# Tuning a minibinder against YtxJ

The target is the bacillithiol system redox-active protein YtxJ from Flavobacteriales.

Target sequence: MGWFNKSSFNWTNIVSFNNLEDFMKLSYDHKLLLFKHSTRCSISSMAKNRIEVVNQSKIENCFLLDLISYREISDKIESIFQVKHESPQVLIIKDGKCIQHLSHMEINWSNIN

Starting binder sequence: DNFIKFLIKFLKYIYEILFDIYMRIQKALKKKGDDDDDDVAVLKIIKKVLYVMLKILMSILDILDDIDDDDDDDDQ

Predicted complex (target, then binder):
């Protein structure tokens, strides 16, 4: 039995424009966190670890976008939410709008409202 | 190549230590407010120094990550 606690922090991957559409629809029911992650970037990996290892998650619905594999989706996200792309970057989405964004050193649960 | 990977590991370790200190100072400043001018002034200075050091480390790690990625076969 895999320990639910060890990987209890569950990322839902966005790997298609359909996933992005579903994400946008879900934002009208829940506050969502979108992590834009560069898999080869040390800063991005350390920020991702900070989000994963803290038991004080303030948002249940966390989504991960791999910037190396899905640059097209990242470009669409920048266009939709009008937030300048950064890597790593966290967007907090509610009602189809970005209500908060954090980058690099800012990425920590303590900075998420 | 091994040196680059070692340097990345070393700088990530240093970055994480400095980042933890930076965050502890930030939390302390929020708790104190403006009630203790001498201690607050010192903490603000230290926070600024740490911020600059962290920004420099970020830049170096970005460069090293790019160098290491080029050595590992295709990156794009």
């Amino acid at each position: 039995m895999g320990w639910f606690n060890k990987s209890s922090f569950n990322w839902t991957n966005i790997v298609s424009f359909n996933n992005l559409e579903d994400f946008m629809k879900l934002s009208y029911d829940h506050k969502l966190l979108l992590f834009k992650h560069s898999t080869r970037c040390s800063i991005s990996s350390m920020a991702k670890n900070r989000i994963e290892v803290v038991n004080q998650s303030k948002i249940e619905n966390c989504f991960l976008l791999d910037l190396i594999s899905y640059r097209e989706i990242s470009d669409k996200i920048e266009s939709i939410f009008q937030v300048k792309h950064e890597s790593p970057q966290v967007l907090i989405i509610k009602d189809g709008k970005c209500i908060q964004h954090l980058s690099h050193m800012e990425i920590n649960w303590s900075n998420i409202n | 190549d091994n040196f680059i990977k070692f340097l990345i590991k070393f700088l990530k370790y240093i970055y994480e230590i400095l980042f933890d200190i930076y965050m502890r100072i930030q939390k302390a400043l929020k708790k104190k407010g403006d009630d203790d001018d001498d201690d607050v002034a010192v903490l603000k200075i230290i926070k600024k120094v740490l911020y600059v050091m962290l920004k420099i480390l970020m830049s170096i790690l970005d460069i090293l990550d790019d160098i290491d990625d080029d050595d590992d076969d295709d990156d794009q």

Every structure here comes from a model, and every effect on binding is predicted from those modelled interfaces rather than measured.

## Trial 1: K12M, D38E, A41R

The binder's K12, on helix 1, rests against the target's S42 and M46, while D38 and A41, on helix 2, make no lasting contact. Here the mutations keep predicted binding about steady. M12 touches the same residues as lysine did, suggesting that a flexible side chain serves with or without a charge. The starting design remains the parent.

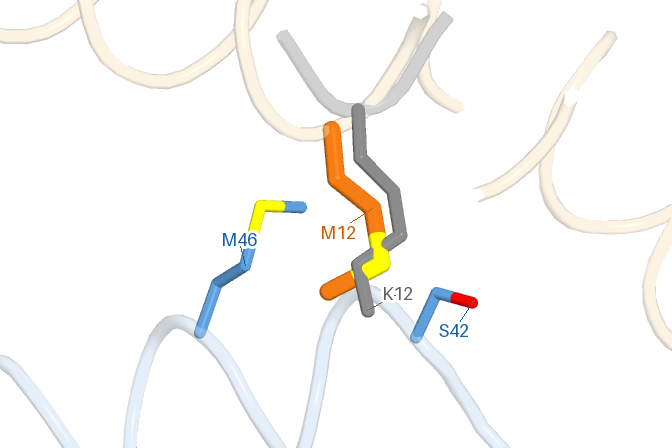
K12M beside the target's S42 and M46, with the old side chain in gray, the new one in orange and target residues in blue. In every panel, a dashed line is a polar contact in that particular model; the text goes by what most predictions agree on, which may be fewer bonds.

## Trial 2: Y13F, F19V

On helix 1, Y13 lies outside the interface and F19 packs against the target's R50 and M105. The pair seems to enhance predicted affinity greatly.

V19 keeps R50 but gives up M105, as does the binder's M58. Meanwhile, the binder's Y22 and Q26 gain hydrogen bonds to the target's E106. Removing the bulky ring may let helix 1 settle closer to that glutamate, though Y13F could also contribute. Both mutations carry forward into a new parent.

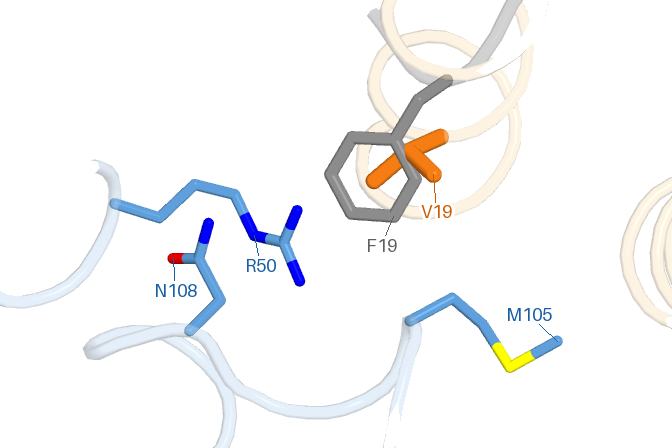
F19V with the target's R50, M105 and N108.

## Trial 3: K12F, K30N, D65L

K12 leans on the target's S42 and M46, K30 hydrogen-bonds to its N111 and S110 backbone, and D65, on helix 2, bonds to the side chain and backbone of its S42. The predicted effect is strongly unfavorable for binding, and the model cannot place the variant reliably. Leucine cannot accept aspartate's hydrogen bonds, and asparagine has less reach than lysine, so either could be responsible. The parent stays.

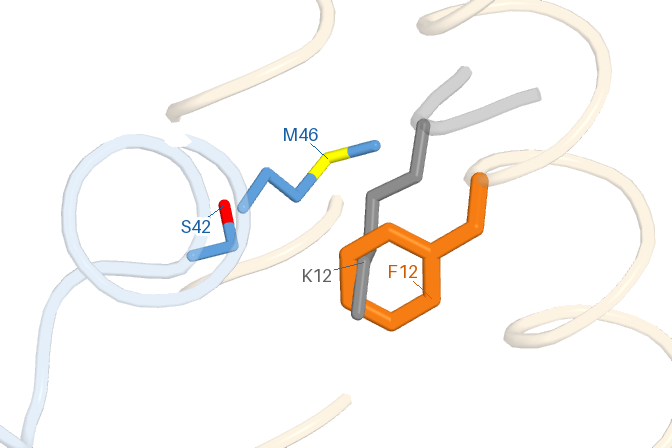
K12F next to the target's S42 and M46.

## Trial 4: K30D, Y51F, L61E

K30 reaches the target's S110 and N111, while on helix 2, Y51 touches its M105 and L61 its I43. The change badly hurts predicted binding, leaving no dependable arrangement of the two chains. Aspartate cannot donate hydrogen bonds as lysine does, and glutamate brings a charge to a greasy contact. Both seem likelier causes than Y51's lost hydroxyl. None is kept.

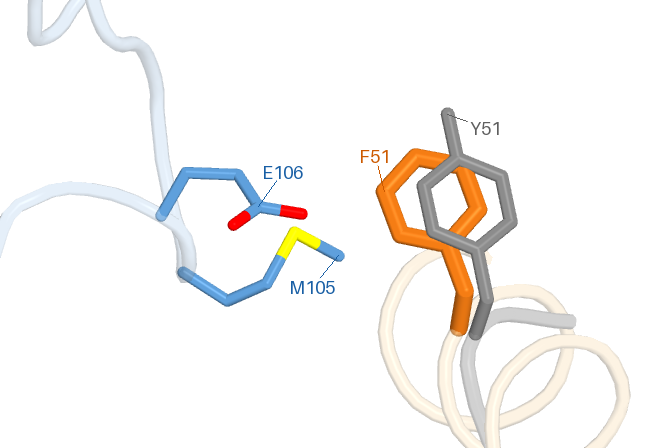
Y51F near the target's M105 and E106, with the variant laid onto the earlier design's pose.

## Trial 5: I8E, L54K, K55H

I8 only grazes the target's S42, whereas L54 and K55, on helix 2, both pack against its M105. For this set, the model expects binding to fall sharply, and the binder's position becomes uncertain. A charge at 54 probably suits methionine's nonpolar side chain poorly, although the other mutations may share the blame. The parent is unchanged.

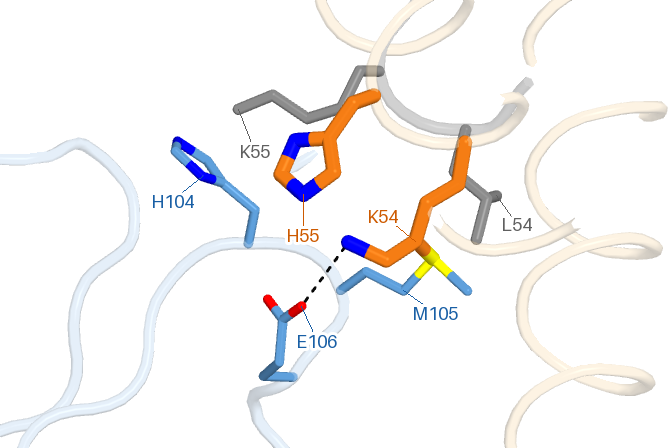
L54K and K55H with the target's H104, M105 and E106.

## Trial 6: K12H, M58R, D71F

K12 contacts the target's S42 and M46, M58 lies against its I43 and H104, and D71, in the tail loop, has no regular partner. The computed binding call is a large loss, with no trustworthy complex. Arginine at 58 would likely bury a charge beside I43, but it is not tested alone. The variant is dropped.

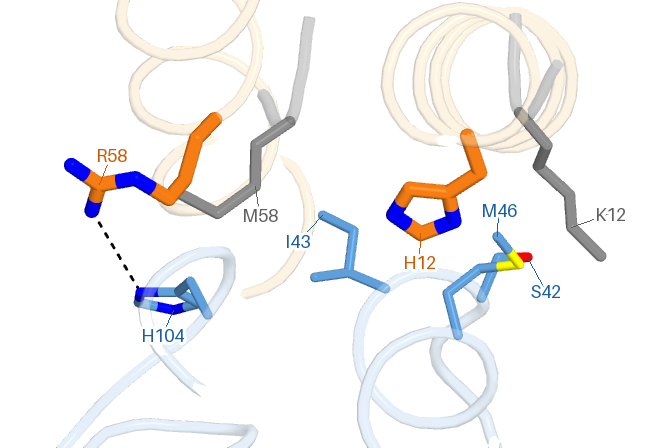
M58R and K12H among the target's S42, I43, M46 and H104.

## Trial 7: K12M, Q26K

K12 sits against the target's S42 and M46, and Q26, on helix 1, hydrogen-bonds to its E106 and N111. Here the mutations lower predicted binding, so the parent stays.

M12 preserves the packing, and K26 forms a salt bridge with E106 while still bonding to N111. The binder also gains an E16 salt bridge to the target's R50 and V19 packing on its M105. However, the binder's Y22, M23 and K30 lose their respective packing on E106, packing on N108 and bond to S110. Those losses may outweigh the new charge pairs.

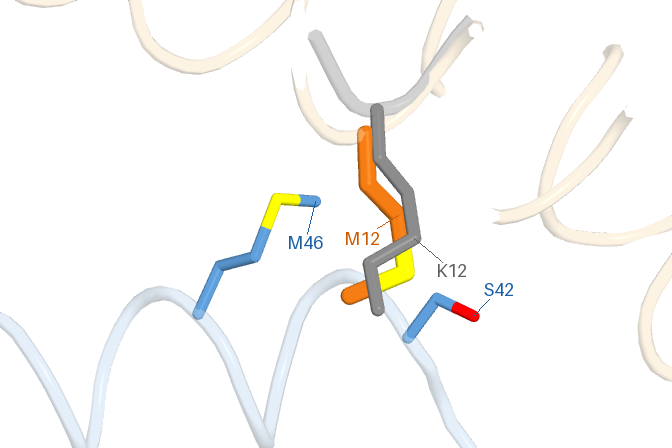
K12M against the target's S42 and M46.

## Trial 8: E16A, Y22L

E16 packs against the target's M46, and Y22 covers its M105 and E106 while hydrogen-bonding to the latter. The pair seems to diminish predicted affinity severely, and the model finds no convincing fit. Alanine offers little surface to M46, and leucine lacks tyrosine's ring and hydroxyl, so both contacts plausibly suffer. Neither mutation is kept.

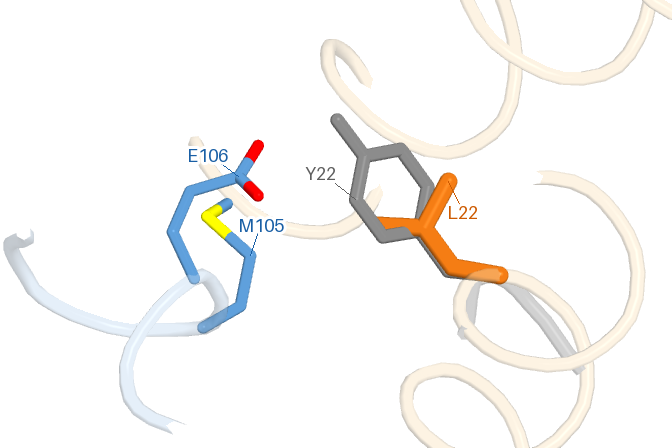
Y22L by the target's M105 and E106, with the variant superimposed on the earlier design's pose.

## Trial 9: Q26N, K44R

Q26 bonds to the target's E106 and N111, while K44, on helix 2, has no stable contact. The predicted effect on binding is unfavorable. R44 stays clear of the target, and N26 merely brushes both former partners. Asparagine has the same amide as glutamine on a shorter arm, which points to reach as the problem. The parent stands.

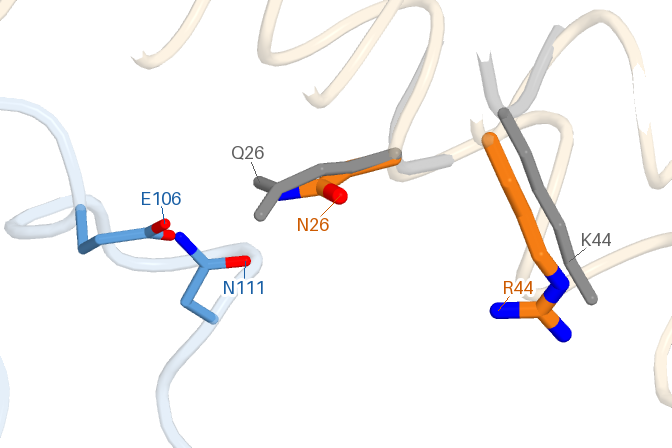
Q26N and K44R, shown with the target's E106 and N111.

## Trial 10: F6M, E16Q, Q26H

F6 is outside the interface, E16 touches the target's M46, and Q26 bonds to its E106 and N111. The change hurts predicted binding considerably and is discarded.

M6 makes no steady contact and Q16 keeps M46, but H26 only skims N111. The binder's Y22 also loses hold of the target's M105 and E106. A short, stiff histidine may fail to secure this end of helix 1, though the lost charge at 16 could matter too.

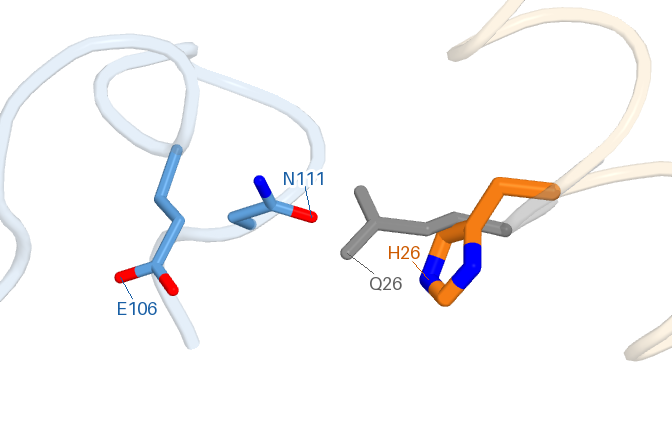
Q26H with the target's E106 and N111.

## Trial 11: D65F, D69Q

D65 hydrogen-bonds to the target's S42, and D69, in the tail, lightly touches its R40. For this pair, the model expects binding to fall steeply and cannot settle on a bound position. As with D65L, a nonpolar side chain cannot replace the bonds to serine. Losing negative charge near R40 may add to the cost. The parent stays.

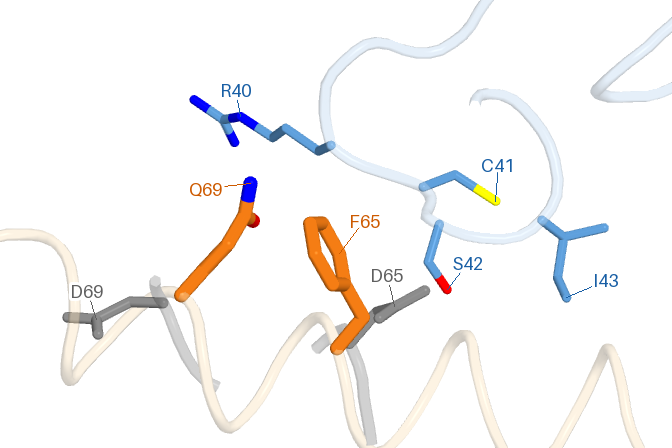
D65F and D69Q near the target's R40, C41, S42 and I43.

## Trial 12: Y15F, Y51L, D62P

Y15, on helix 1, packs against the target's I43 and M46, Y51 meets its M105, and D62 just brushes its C41 and I43. The predicted binding call is a heavy loss, with the docking left in doubt. Proline lacks the backbone NH that a helix relies on, so it may distort helix 2. Y51L also removes a ring from beside M105. None carries forward.

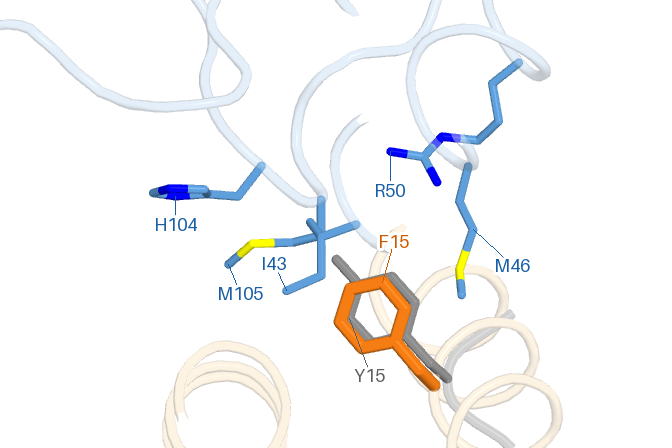
Y15F amid the target's I43, M46, R50, H104 and M105.

## Trial 13: Y15F, Y22R, Q76D

Y15 contacts the target's I43 and M46, Y22 engages its M105 and E106, and the terminal Q76 has no steady partner. Here the mutations lower predicted binding, and the parent is retained.

F15 keeps its contacts and adds M105, so phenylalanine here can still support a bound complex. R22 forms a salt bridge with E106 but leaves M105. The binder's Q26 loses its bond to E106, and K30 loses those to S110 and N111. Arginine may win its charge pair at the expense of neighboring hydrogen bonds.

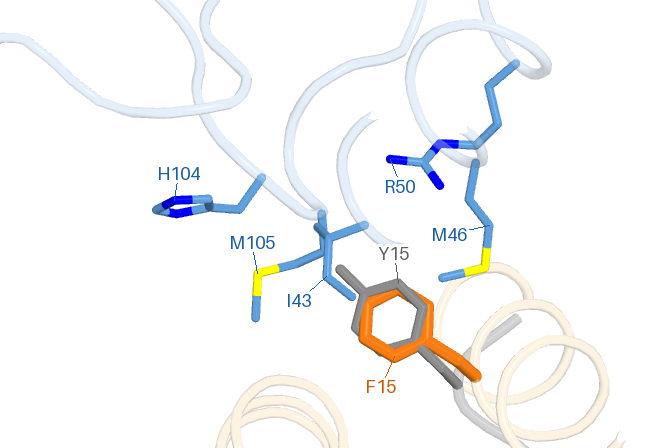
Y15F with the target's I43, M46, R50, H104 and M105.

## Trial 14: Y15N, D69F

Y15 lies across the target's I43 and M46, and D69 glances off its R40. The pair seems to diminish predicted affinity greatly, and no reliable binding mode emerges. Unlike phenylalanine, small polar asparagine would probably leave that hydrophobic patch uncovered. D69F also removes a charge near R40. The parent stays.

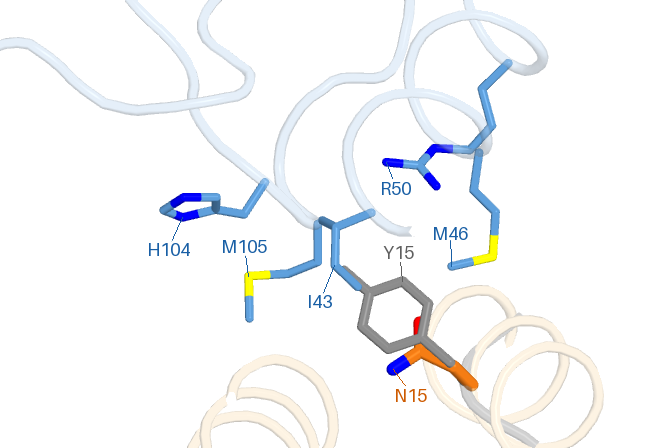
Y15N near the target's I43, M46, R50, H104 and M105, with the variant overlaid on the earlier design's pose.

## Trial 15: L54I, Q76R

L54 packs against the target's M105, and Q76 makes no lasting contact. The predicted effect on binding is strongly unfavorable, so neither mutation is kept.

R76 stays off the target, I54 still touches M105, and the binder's V19 now does too. Yet the binder's K55 loses M105, Y22 stops packing on E106, and K30 loses its bond to N111. Isoleucine branches nearer the backbone than leucine and may disturb the fit, but these small shifts do not fully explain so large a drop.

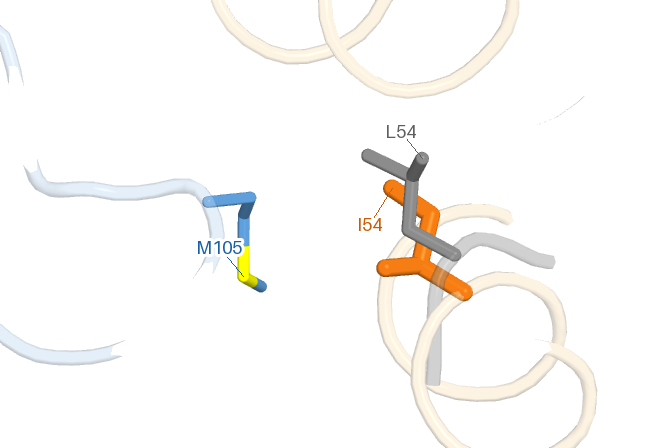
L54I against the target's M105.

## Trial 16: I8K, M23N, Q26K

I8 grazes the target's S42, M23 packs against its N108, and Q26 bonds to its E106 and N111. The change helps predicted binding, and all three mutations enter a new parent.

K8 remains marginal. N23 keeps N108 and adds hydrogen bonds to the target's M105 backbone and N111, while K26 forms a salt bridge with E106. The binder's K30 loses N111, but E16 pairs with the target's R50 and V19 reaches its M105.

Those last two contacts and the K26 salt bridge also appear in trial 7, which fares worse. That suggests N23 matters, supplying polar bonds that methionine cannot, although no variant isolates it.

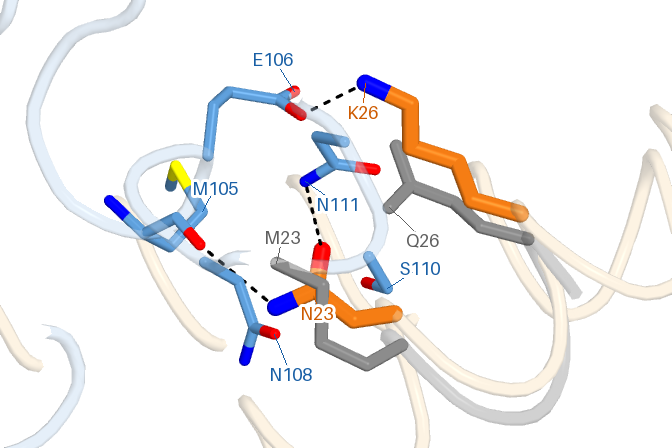
M23N and Q26K with the target's M105, E106, N108, S110 and N111.

## Trial 17: K26L, L54F, L61S

K26 pairs with the target's E106, L54 touches its M105, and L61 touches its I43. For this set, the model expects binding to fall a long way and cannot confidently seat the binder. Leucine cannot form the salt bridge, phenylalanine may crowd M105, and serine offers I43 little nonpolar surface. Any of these could contribute, and the parent stays.

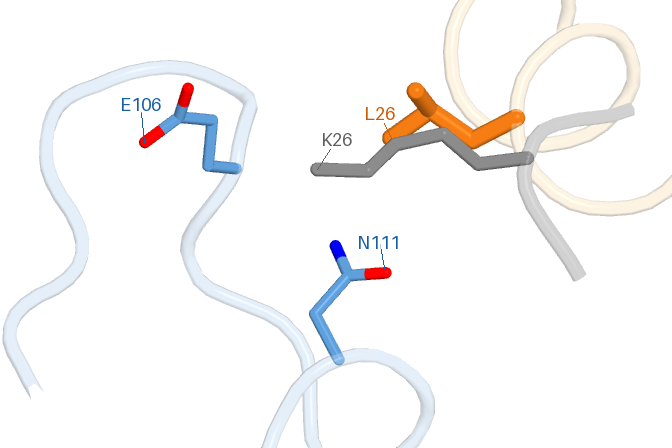
K26L beside the target's E106 and N111.

## Trial 18: K26N, L54I, D70Q

K26 forms its salt bridge with the target's E106, L54 rests on its M105, and D70, in the tail, has no stable contact. The computed binding call is a large loss, so the parent stands.

Q70 stays clear and I54 keeps M105, but N26 hardly reaches E106. The binder's N23 loses its bond to the M105 backbone, and V19 leaves the target's R50. N26 and I54 each appear in an earlier losing variant, so both short reach and altered branching probably play a part.

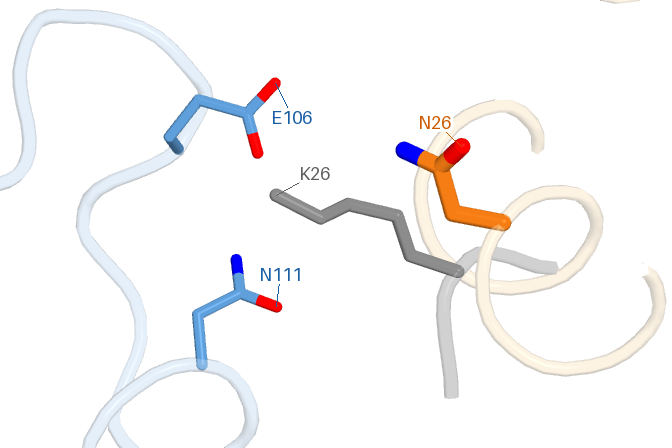
K26N with the target's E106 and N111.

## The final design

The best design comes from trial 16 and carries I8K, Y13F, F19V, M23N and Q26K. It is predicted to bind far better than the starting design, with a confidently modelled interface.

Final binder sequence: DNFIKFLKKFLKFIYEILVDIYNRIKKALKKKGDDDDDDVAVLKIIKKVLYVMLKILMSILDILDDIDDDDDDDDQ

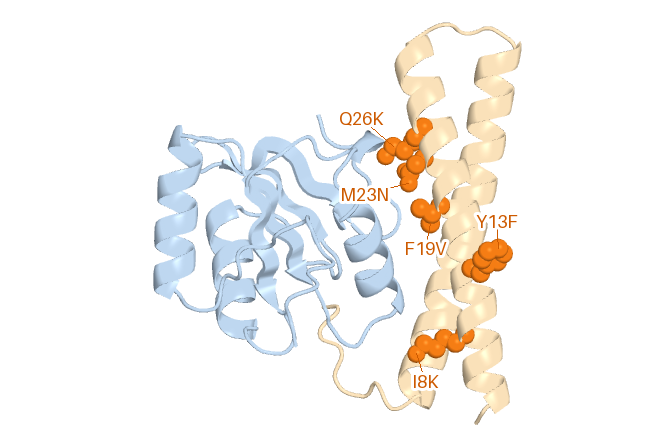
The whole final complex, with the target in pale blue, the binder in pale orange and side chains that differ from the start as orange spheres.

## What YtxJ wants from a binder

The predictions favor hydrophobic cover for the target's I43, M46 and M105. On the binder, that means an aromatic ring at 15, a compact valine at 19, and Y51, L54, M58 and L61 along helix 2, with the carbon chains of K12, E16 and K55 adding packing. Shape appears to count, since both variants with isoleucine at 54 fare far worse.

Around that core, the models favor polar groups with the right reach. The binder's Y22 both packs on M105 and bonds to E106. Position 26 suits a long donor for E106, either glutamine or, alongside N23, lysine. N23 bonds to the target's M105 backbone and N111, and D65 holds its S42. The binder's E16 and D71 pair with the target's R50 and R40.

Most mutations are tested in groups, so individual causes remain inferences. Still, the predictions argue against charges at 54, 58 or 61, short or nonpolar side chains at 26, nonpolar replacements for D65, removing the ring at 15 or 22, and proline in helix 2. They also warn against pursuing a salt bridge that costs the packing and hydrogen bonds around it.